Antibody variants against a bacterial SCP2 domain-containing protein

The starting design is an antibody Fv: VH: QVQLQESGPGLVKPSETLSLTCTVSGFSVSKLYLHWVRQAPGKGLEWLGVILPRGIRLYNTPFTSRLTISVDTSKNQFSLKLSSVTAADTAVYYCARSFGDGMDHWGQGTLVTVSS VL: EIVLTQSPDFQSVTPKEKVTITCRASQSVDTEFHWYQQKPDQSPKLLIKHASTLESGIPSRFSGSGSGTDFTLTINSLEAEDAATYYCQQTWEMPLTFGQGTKLEIK

Its target is a bacterial SCP2 domain-containing protein: MRFGTLEYAEKMKEVLNGDAEHRRLAKGETDSYLMVLDPRPDKGVSERFIVGYATVDGEVTEVWTGERKATFVLSAPYGVWVDIVIGKLGPIAAMTTRRLKIRGNLLKLLAGSDSTLRMVELLRTIPTEFDGEYAKHNISPGAKAG

This is the structural model for those sequences.
């Protein structure tokens, strides 16, 4: 599945909602998130991707692509998102060092740090095709959550 | 029942380290967001930083090189250290708690004067 | 950094009057916005969280409104005990910031 697409987002929803540990950690989370993947034309990624999802009591109830108002907007260059997914950059460290730029109440977002860490582990189980030079980091079918 | 109380020296010499402790009762320091805020005499409120339950620390930009916030869960305390102080650091220092929004409980404040 | 600018800086007020204090953010903070009261020689006290939610134990004469960039604190019938300095605060974006304060004195 191509990273940043609606197909990817639908798979993310399936994987998160199917994981008992993530649902336990995310309990009480009722918010919406917009993930903005900025282009890296120098790395062969000319396209901007915008992926959104909404949760009710920890369950992902909707996914979409494109601009929409959300509780939290998380933005970074495409490669930063790749580094987070593959485990090269911790998502909490990305937020606190501003490698991942947050619009919204960062303190409330960080309250869900355990569910965020689990979510990133689960994203590594999705067969993923990255654009441009990041394709060297593609995730193969059958990968396990770490 | 929820209480926060600041303690520490009221006078600190320039270039030294300001060190304060906030003693907490009615909740656990490991469960909530713990802030330090200061107020220079006759001035407004200035947020210094916060420590979160997982030990995540966020500091206001001017203080990132000088400020350390830490927690002692065994004593139900959290602390502030501000190094290399000048007269500009003279202020009333408050500890406060939040759930990630407004700070709903504050200590009484303690005046720290930086003077030779 | 989000700058919060309060108006007025100072106001001399008569009991029973309606008092309005405004706070403008340099960029949208949605409703992650709070009001505090600080009486002389006391610590700040949270009045209103999330722009309009009255904190437990705060008199109903206090109310808040607004979203985005423009926020208002209203005291519908001022009482003598309301003489204090009022601060707005945002928690939308780091660093957390306060307005410069609005001092209310009883005439």
């Amino acid at each position: 599945m191509r990273f940043g697409t609606l197909e990817y987002a639908e798979k993310m929803k399936e994987v998160l909602n199917g994981d008992a540990e993530h649902r336990r950690l995310a309990k009480g989370e009722t918010d919406s998130y917009l993930m903005v993947l900025d282009p890296r034309p120098d790395k062969g990624v000319s396209e901007r991707f915008i992926v959104g999802y909404a949760t009710v009591d920890g369950e992902v109830t909707e996914v979409w692509t494109g601009e929409r108002k959300a509780t939290f907007v998380l933005s970074a260059p495409y490669g930063v998102w790749v580094d987070i997914v593959i485990g090269k950059l911790g998502p909490i460290a990305a937020m606190t060092t501003r490698r991942l730029k947050i619009r919204g109440n960062l303190l409330k977002l960080l309250a869900g740090s355990d569910s965020t860490l689990r979510m990133v582990e689960l994203l590594r189980t999705i067969p993923t095709e990255f654009d441009g030079e990041y394709a060297k980091h593609n995730i193969s079918p059958g990968a396990k959550a770490g | 029942q929820v209480q926060l109380q600041e303690s520490g020296p009221g006078l600190v010499k320039p270039s030294e380290t300001l060190s304060l402790t906030c003693t907490v009762s009615g909740f656990s320091v490991s469960k909530l967001y713990l802030h330090w805020v200061r107020q220079a005499p006759g001035k407004g409120l200035e947020w210094l930083g916060v420590i979160l339950p997982r030990g995540i620390r966020l500091y206001n930009t001017p203080f990132t090189s000088r400020l350390t916030i830490s927690v002692d869960t065994s004593k139900n305390q959290f602390s502030l250290k501000l190094s290399s102080v000048t007269a500009a650091d003279t202020a009333v220092y408050y500890c406060a708690r939040s759930f990630g929004d407004g700070m709903d409980h504050w200590g009484q404040g303690t005046l720290v004067t930086v003077s030779s | 950094e989000i700058v919060l600018t309060q108006s007025p800086d100072f106001q001399s007020v008569t009991p029973k009057e309606k008092v309005t204090i405004t706070c403008r953010a340099s960029q949208s903070v949605d409703t992650e916005f709070h009001w505090y009261q600080q009486k002389p020689d006391q610590s700040p006290k949270l009045l209103i969280k999330h722009a309009s939610t009255l904190e437990s134990g705060i008199p109903s004469r206090f109310s808040g409104s607004g979203s985005g960039t423009d926020f208002t604190l209203t005291i519908n019938s001022l009482e003598a005990e309301d003489a204090a300095t009022y601060y707005c605060q945002q928690t939308w974006e780091m660093p957390l910031t306060f307005g410069q304060g609005t001092k209310l004195e009883i005439k």

Numbering runs sequentially along each chain. The antibody sits on a mostly helical patch and an adjoining loop. Heavy-chain Tyr33 and light-chain Met94 and Leu96 gather around target Leu107, and both chains hydrogen-bond to target Asn105. Salt bridges join light-chain Glu32 to target Lys108 and heavy-chain Arg54 to target Asp114. All structures and outcomes here are computed rather than measured.

1. What is heavy-chain D101Y, replacing a CDR-H3 aspartate that rests against target Lys108, likely to do to binding? Likely diminish it, so the starting design stays. The tyrosine only grazes target Asn105 and Lys108, and light-chain His50 loses its hydrogen bond to that lysine. A small acid may suit this positively charged neighbor better than a bulky ring.

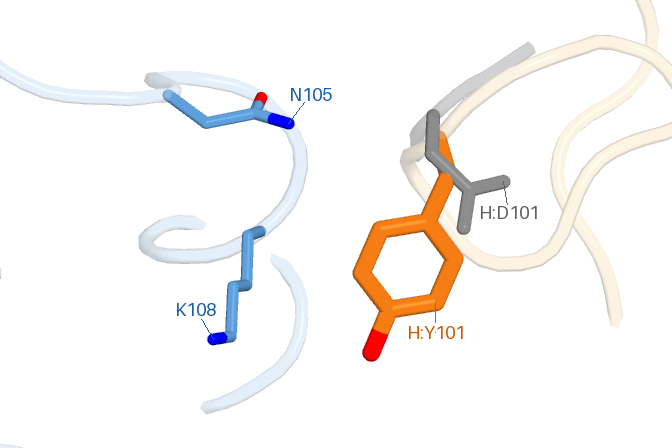
Heavy-chain D101Y beside target Asn105 and Lys108, with the old side chain gray, the new one orange and target residues blue. Each close-up shows one of several predicted models, with close polar atoms joined by dashes; some don't hold up in repeat predictions, and the text doesn't count them.

2. Light-chain W92Y changes a CDR-L3 tryptophan lying against target Arg103 and Gly104: gain, loss, or wash? A predicted gain, making this the best design so far. Tyrosine keeps both contacts, and heavy-chain Leu52 now meets target Leu107. A single ring may fit this stretch of the target more easily than tryptophan's fused pair.

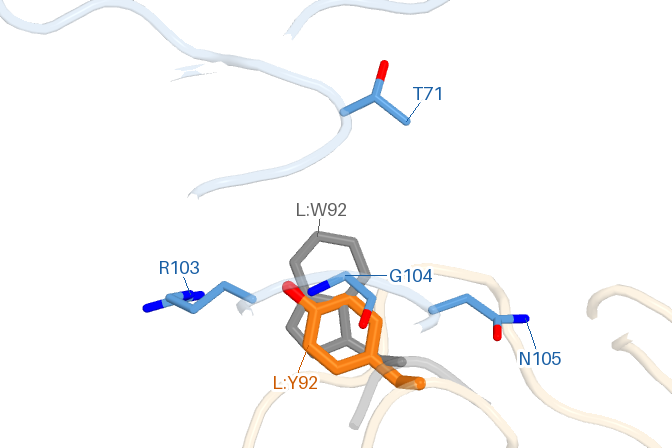
Light-chain W92Y with target Thr71, Arg103, Gly104 and Asn105.

3. Would you expect light-chain P95Q, at a CDR-L3 proline that just brushes target Arg98, to loosen the antibody's hold? No, the predicted hold is about the same, and proline stays. Glutamine finds no lasting partner. Heavy-chain Leu58 gains contact with target Leu106 while heavy-chain Leu52 leaves target Leu107. The position seems peripheral to the interface.

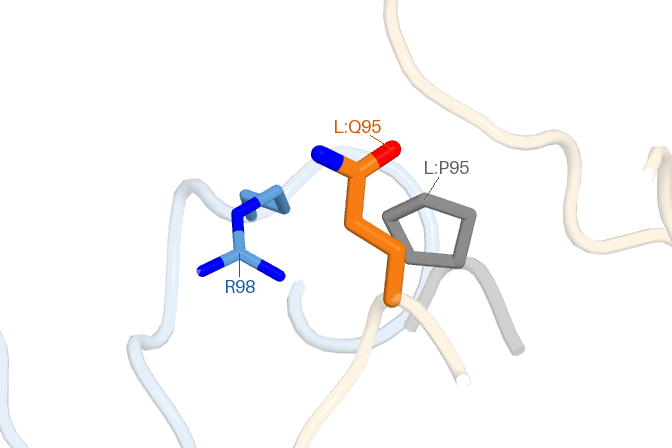
Light-chain P95Q near target Arg98.

4. Keep, cut, or indifferent on heavy-chain G100A + light-chain E32Q + light-chain P95G? The glycine's backbone and the glutamate hydrogen-bond to target Asn105, the glutamate also pairs with target Lys108, and the proline skims target Arg98. Cut; predicted binding is far worse. Ala100 and Gln32 keep their Asn105 bonds, the alanine touches Lys108, and Gly95 has no stable contact. The salt bridge disappears, as do hydrogen bonds from light-chain His50 and Thr91. Lost charge is a plausible cause, though no substitution is isolated.

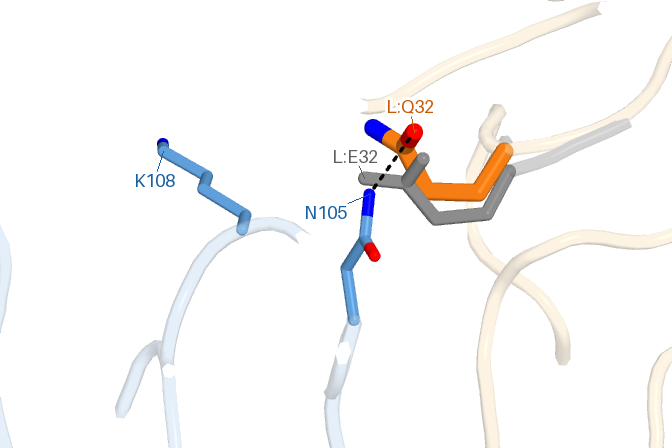
Light-chain E32Q with target Asn105 and Lys108.

5. What is light-chain E32I + Y92E + L96F likely to do, given that the glutamate engages target Asn105 and Lys108, the tyrosine covers target Arg103 and Gly104, and the leucine meets target Leu107? Likely diminish binding greatly, so none is kept. Glu92 and Phe96 retain their neighbors, and Glu92 adds a bond to the Gly104 backbone. Ile32 touches Asn105 but cannot replace glutamate's polar bonds, and light-chain His50 and Thr91 lose theirs too. That broken network may explain the result, but any of the three substitutions could contribute.

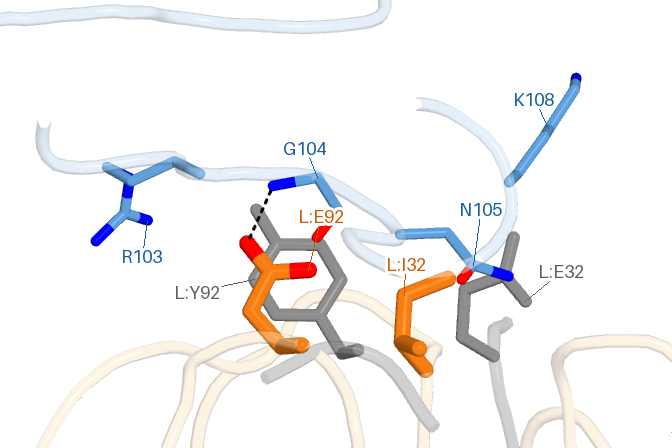
Light-chain Y92E + E32I with target Arg103, Gly104, Asn105 and Lys108.

6. Light-chain E32A alone removes the CDR-L1 glutamate linking target Asn105 and Lys108: gain, loss, or wash? A large predicted loss, so glutamate stays. Alanine scarcely reaches Asn105, and heavy-chain Gly100 and light-chain His50 and Thr91 lose their hydrogen bonds to the target. A new backbone bond between light-chain Tyr92 and target Leu106 does not compensate. The carboxylate appears to organize this polar cluster, which fits the glutamine and isoleucine variants too.

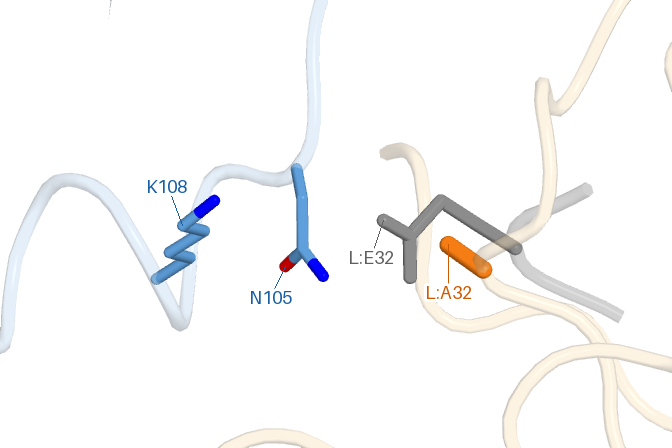
Light-chain E32A with target Asn105 and Lys108.

7. Would heavy-chain R54I + heavy-chain G100R + light-chain Y92W loosen the hold? The arginine pairs with target Asp114, the glycine bonds to target Asn105, and the tyrosine lies on target Arg103 and Gly104. Yes, the modelled hold loosens sharply, and the variant is dropped. Ile54 only grazes target Ser113 and Asp114, Arg100 has no settled partner, and Trp92 keeps just Gly104. Every site gives something up, so the cost may be shared.

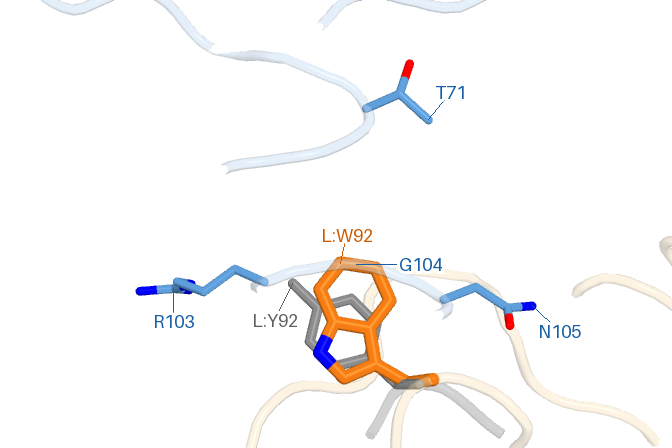
Light-chain Y92W with target Thr71, Arg103, Gly104 and Asn105.

8. What is the call on light-chain Y92T, which removes the ring lying against target Arg103 and Gly104: keep, cut, or indifferent? Cut; predicted binding worsens. Threonine forms a backbone-to-backbone hydrogen bond with target Asn105 but gives up the ring's packing. It is probably too short to cover this surface.

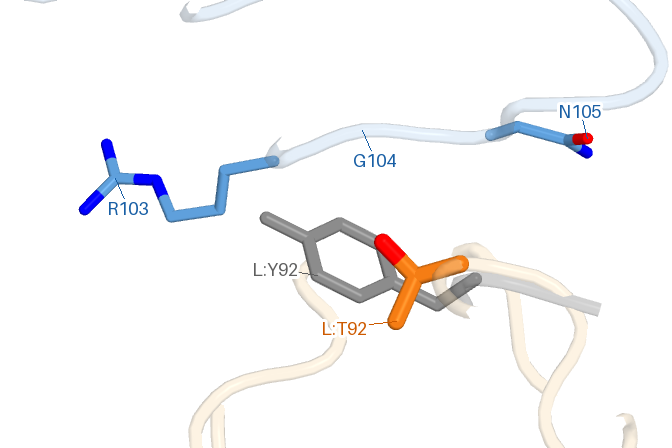
Light-chain Y92T with target Arg103, Gly104 and Asn105.

9. Is heavy-chain G55D + heavy-chain L58F + light-chain Y92F a gain, a loss, or a wash? The glycine has no stable contact, the leucine touches target Thr96, and the tyrosine covers target Arg103 and Gly104. A predicted gain, and all three enter the best design so far. Phe58 lies against target Leu106, Leu107 and Leu110, Phe92 keeps tyrosine's contacts, and Asp55 remains unengaged. Heavy-chain Ile56 takes over Thr96 and light-chain Asp30 pairs with Arg103, although light-chain His50 loses its bond to target Lys108. Fuller coverage of the leucines may help, but credit cannot go to one substitution.

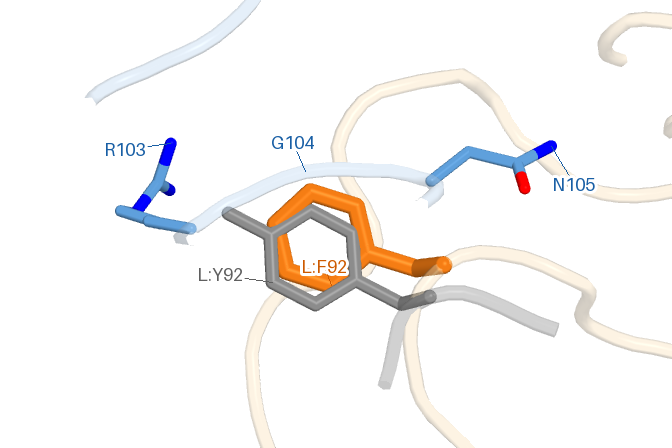
Light-chain Y92F with target Arg103, Gly104 and Asn105.

10. What is heavy-chain L52M, at a CDR-H2 leucine nestled against target Leu107 and Leu110, likely to do to binding? Likely diminish it, so leucine stays. Methionine touches the same residues, and the contacts do not explain the difference. Its more flexible side chain may be costlier to hold still.

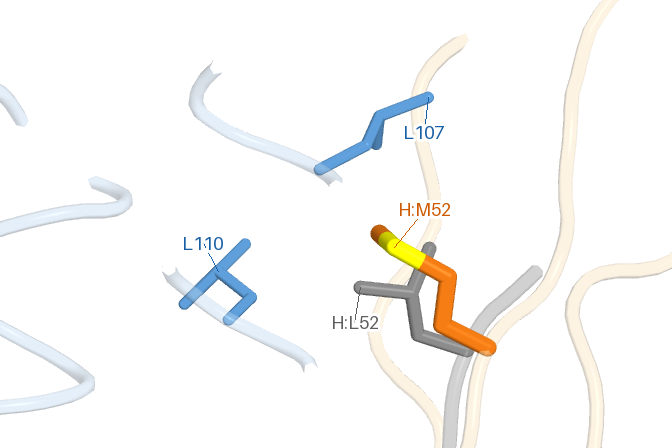
Heavy-chain L52M with target Leu107 and Leu110.

11. Light-chain F92W enlarges the ring resting on target Arg103 and Gly104: gain, loss, or wash? A large predicted loss, so phenylalanine stays. Tryptophan keeps Gly104 but no longer lies against Arg103. It reaches both in the starting design and still trails tyrosine, so its bulk or shape may matter beyond that missing contact.

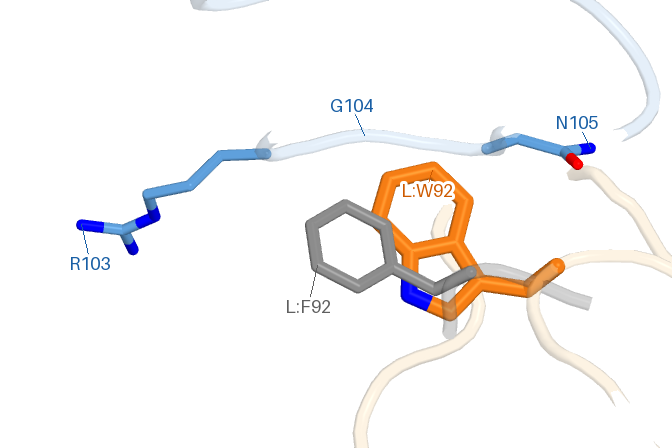
Light-chain F92W with target Arg103, Gly104 and Asn105.

12. Would you expect heavy-chain R54S, replacing the CDR-H2 arginine paired with target Asp114, to loosen the hold? Yes, it is predicted to loosen greatly, and arginine stays. Serine makes no lasting contact with the target. Like isoleucine, it lacks the reach and positive charge that this aspartate seems to call for.

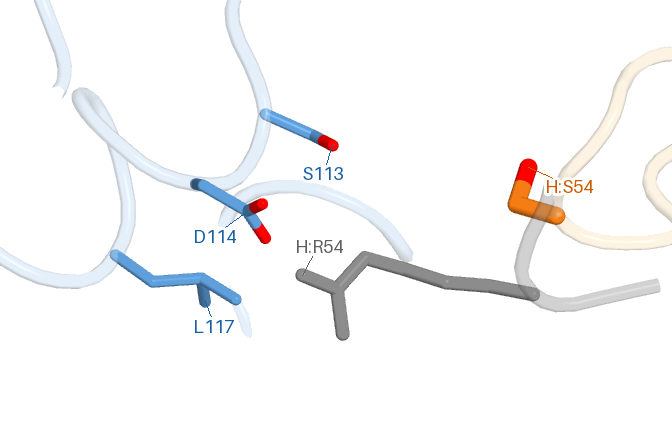
Heavy-chain R54S with target Ser113, Asp114 and Leu117.

13. Keep, cut, or indifferent on light-chain T91N, where the CDR-L3 threonine bonds to target Asn105 through both backbone and side chain? Cut; computed binding worsens. Asparagine keeps only the backbone bond. Although also polar, its amide probably cannot take the place of threonine's hydroxyl, since hydrogen bonds depend closely on distance and angle.

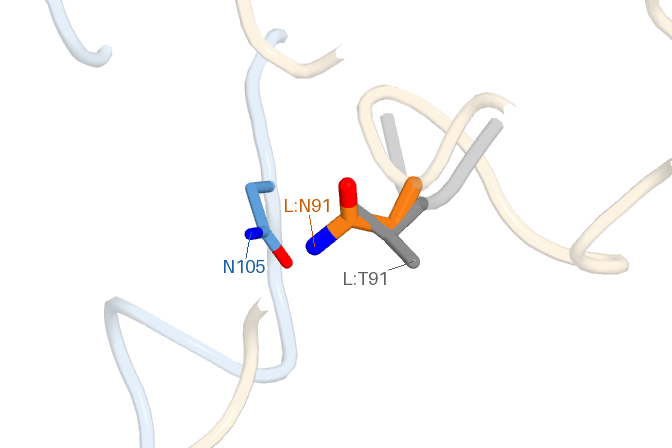
Light-chain T91N with target Asn105.

14. What is heavy-chain Y33H likely to do, when this CDR-H1 tyrosine leans on target Leu107 and Ala111 and hydrogen-bonds to the backbone of both and of target Leu110? Likely enhance binding, and it becomes the best design so far. Histidine keeps the packing without those bonds, so the contacts do not explain the gain. Perhaps the smaller ring sits more comfortably against the helix.

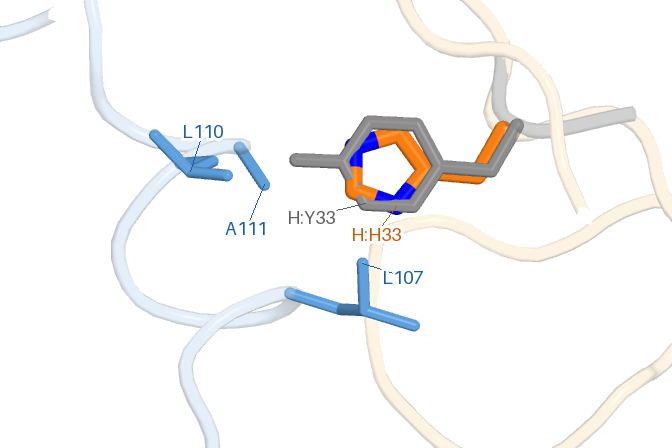
Heavy-chain Y33H with target Leu107, Leu110 and Ala111.

15. Is heavy-chain R54I + F99D + G100L a gain, a loss, or a wash? The arginine pairs with target Asp114, the phenylalanine brushes target Ala111, and the glycine's backbone bonds to target Asn105. A large predicted loss, and none is kept. The antibody cannot be placed reliably on the target, so its new contacts are unknown. Losing arginine probably contributes, as the serine variant suggests, but the effects cannot be separated.

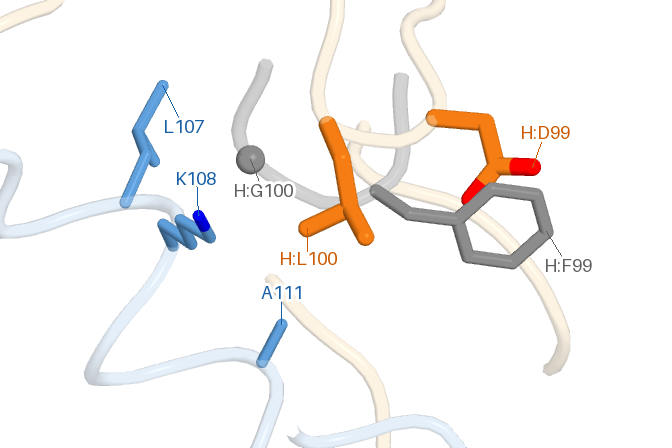
Heavy-chain G100L + F99D with target Leu107, Lys108 and Ala111.

The best design overall is variant 14, which carries heavy-chain Y33H + G55D + L58F and light-chain W92F. Its interface is modelled with confidence, and its predicted binding is far better than that of the start.

Its sequence is: VH: QVQLQESGPGLVKPSETLSLTCTVSGFSVSKLHLHWVRQAPGKGLEWLGVILPRDIRFYNTPFTSRLTISVDTSKNQFSLKLSSVTAADTAVYYCARSFGDGMDHWGQGTLVTVSS VL: EIVLTQSPDFQSVTPKEKVTITCRASQSVDTEFHWYQQKPDQSPKLLIKHASTLESGIPSRFSGSGSGTDFTLTINSLEAEDAATYYCQQTFEMPLTFGQGTKLEIK

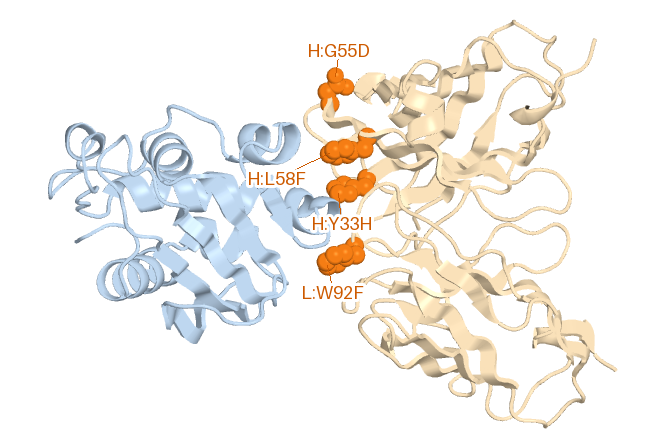
The final complex, with the target pale blue, the antibody pale orange and side chains that differ from the start as orange spheres.

What does this target want from a binder? The predictions favor hydrophobic cover over target Leu106, Leu107 and Leu110, supplied by heavy-chain Val50, Leu52 and Phe58 and light-chain Met94 and Leu96, with heavy-chain His33 alongside. They favor opposite charges nearby: light-chain Glu32 for target Lys108 and heavy-chain Arg54 for target Asp114. Target Asn105 is best served by hydrogen bonds from light-chain Glu32 and Thr91 and the heavy-chain Gly100 backbone, and target Arg103 and Gly104 by a single aromatic ring at light-chain position 92.

The predictions argue against removing either of those salt bridges. They also disfavor tryptophan or threonine at light-chain 92, asparagine at light-chain 91, methionine at heavy-chain 52 and tyrosine at heavy-chain 101. Replacements of heavy-chain Gly100 appear only alongside other substitutions, always with poor predictions, so keeping glycine is the cautious choice.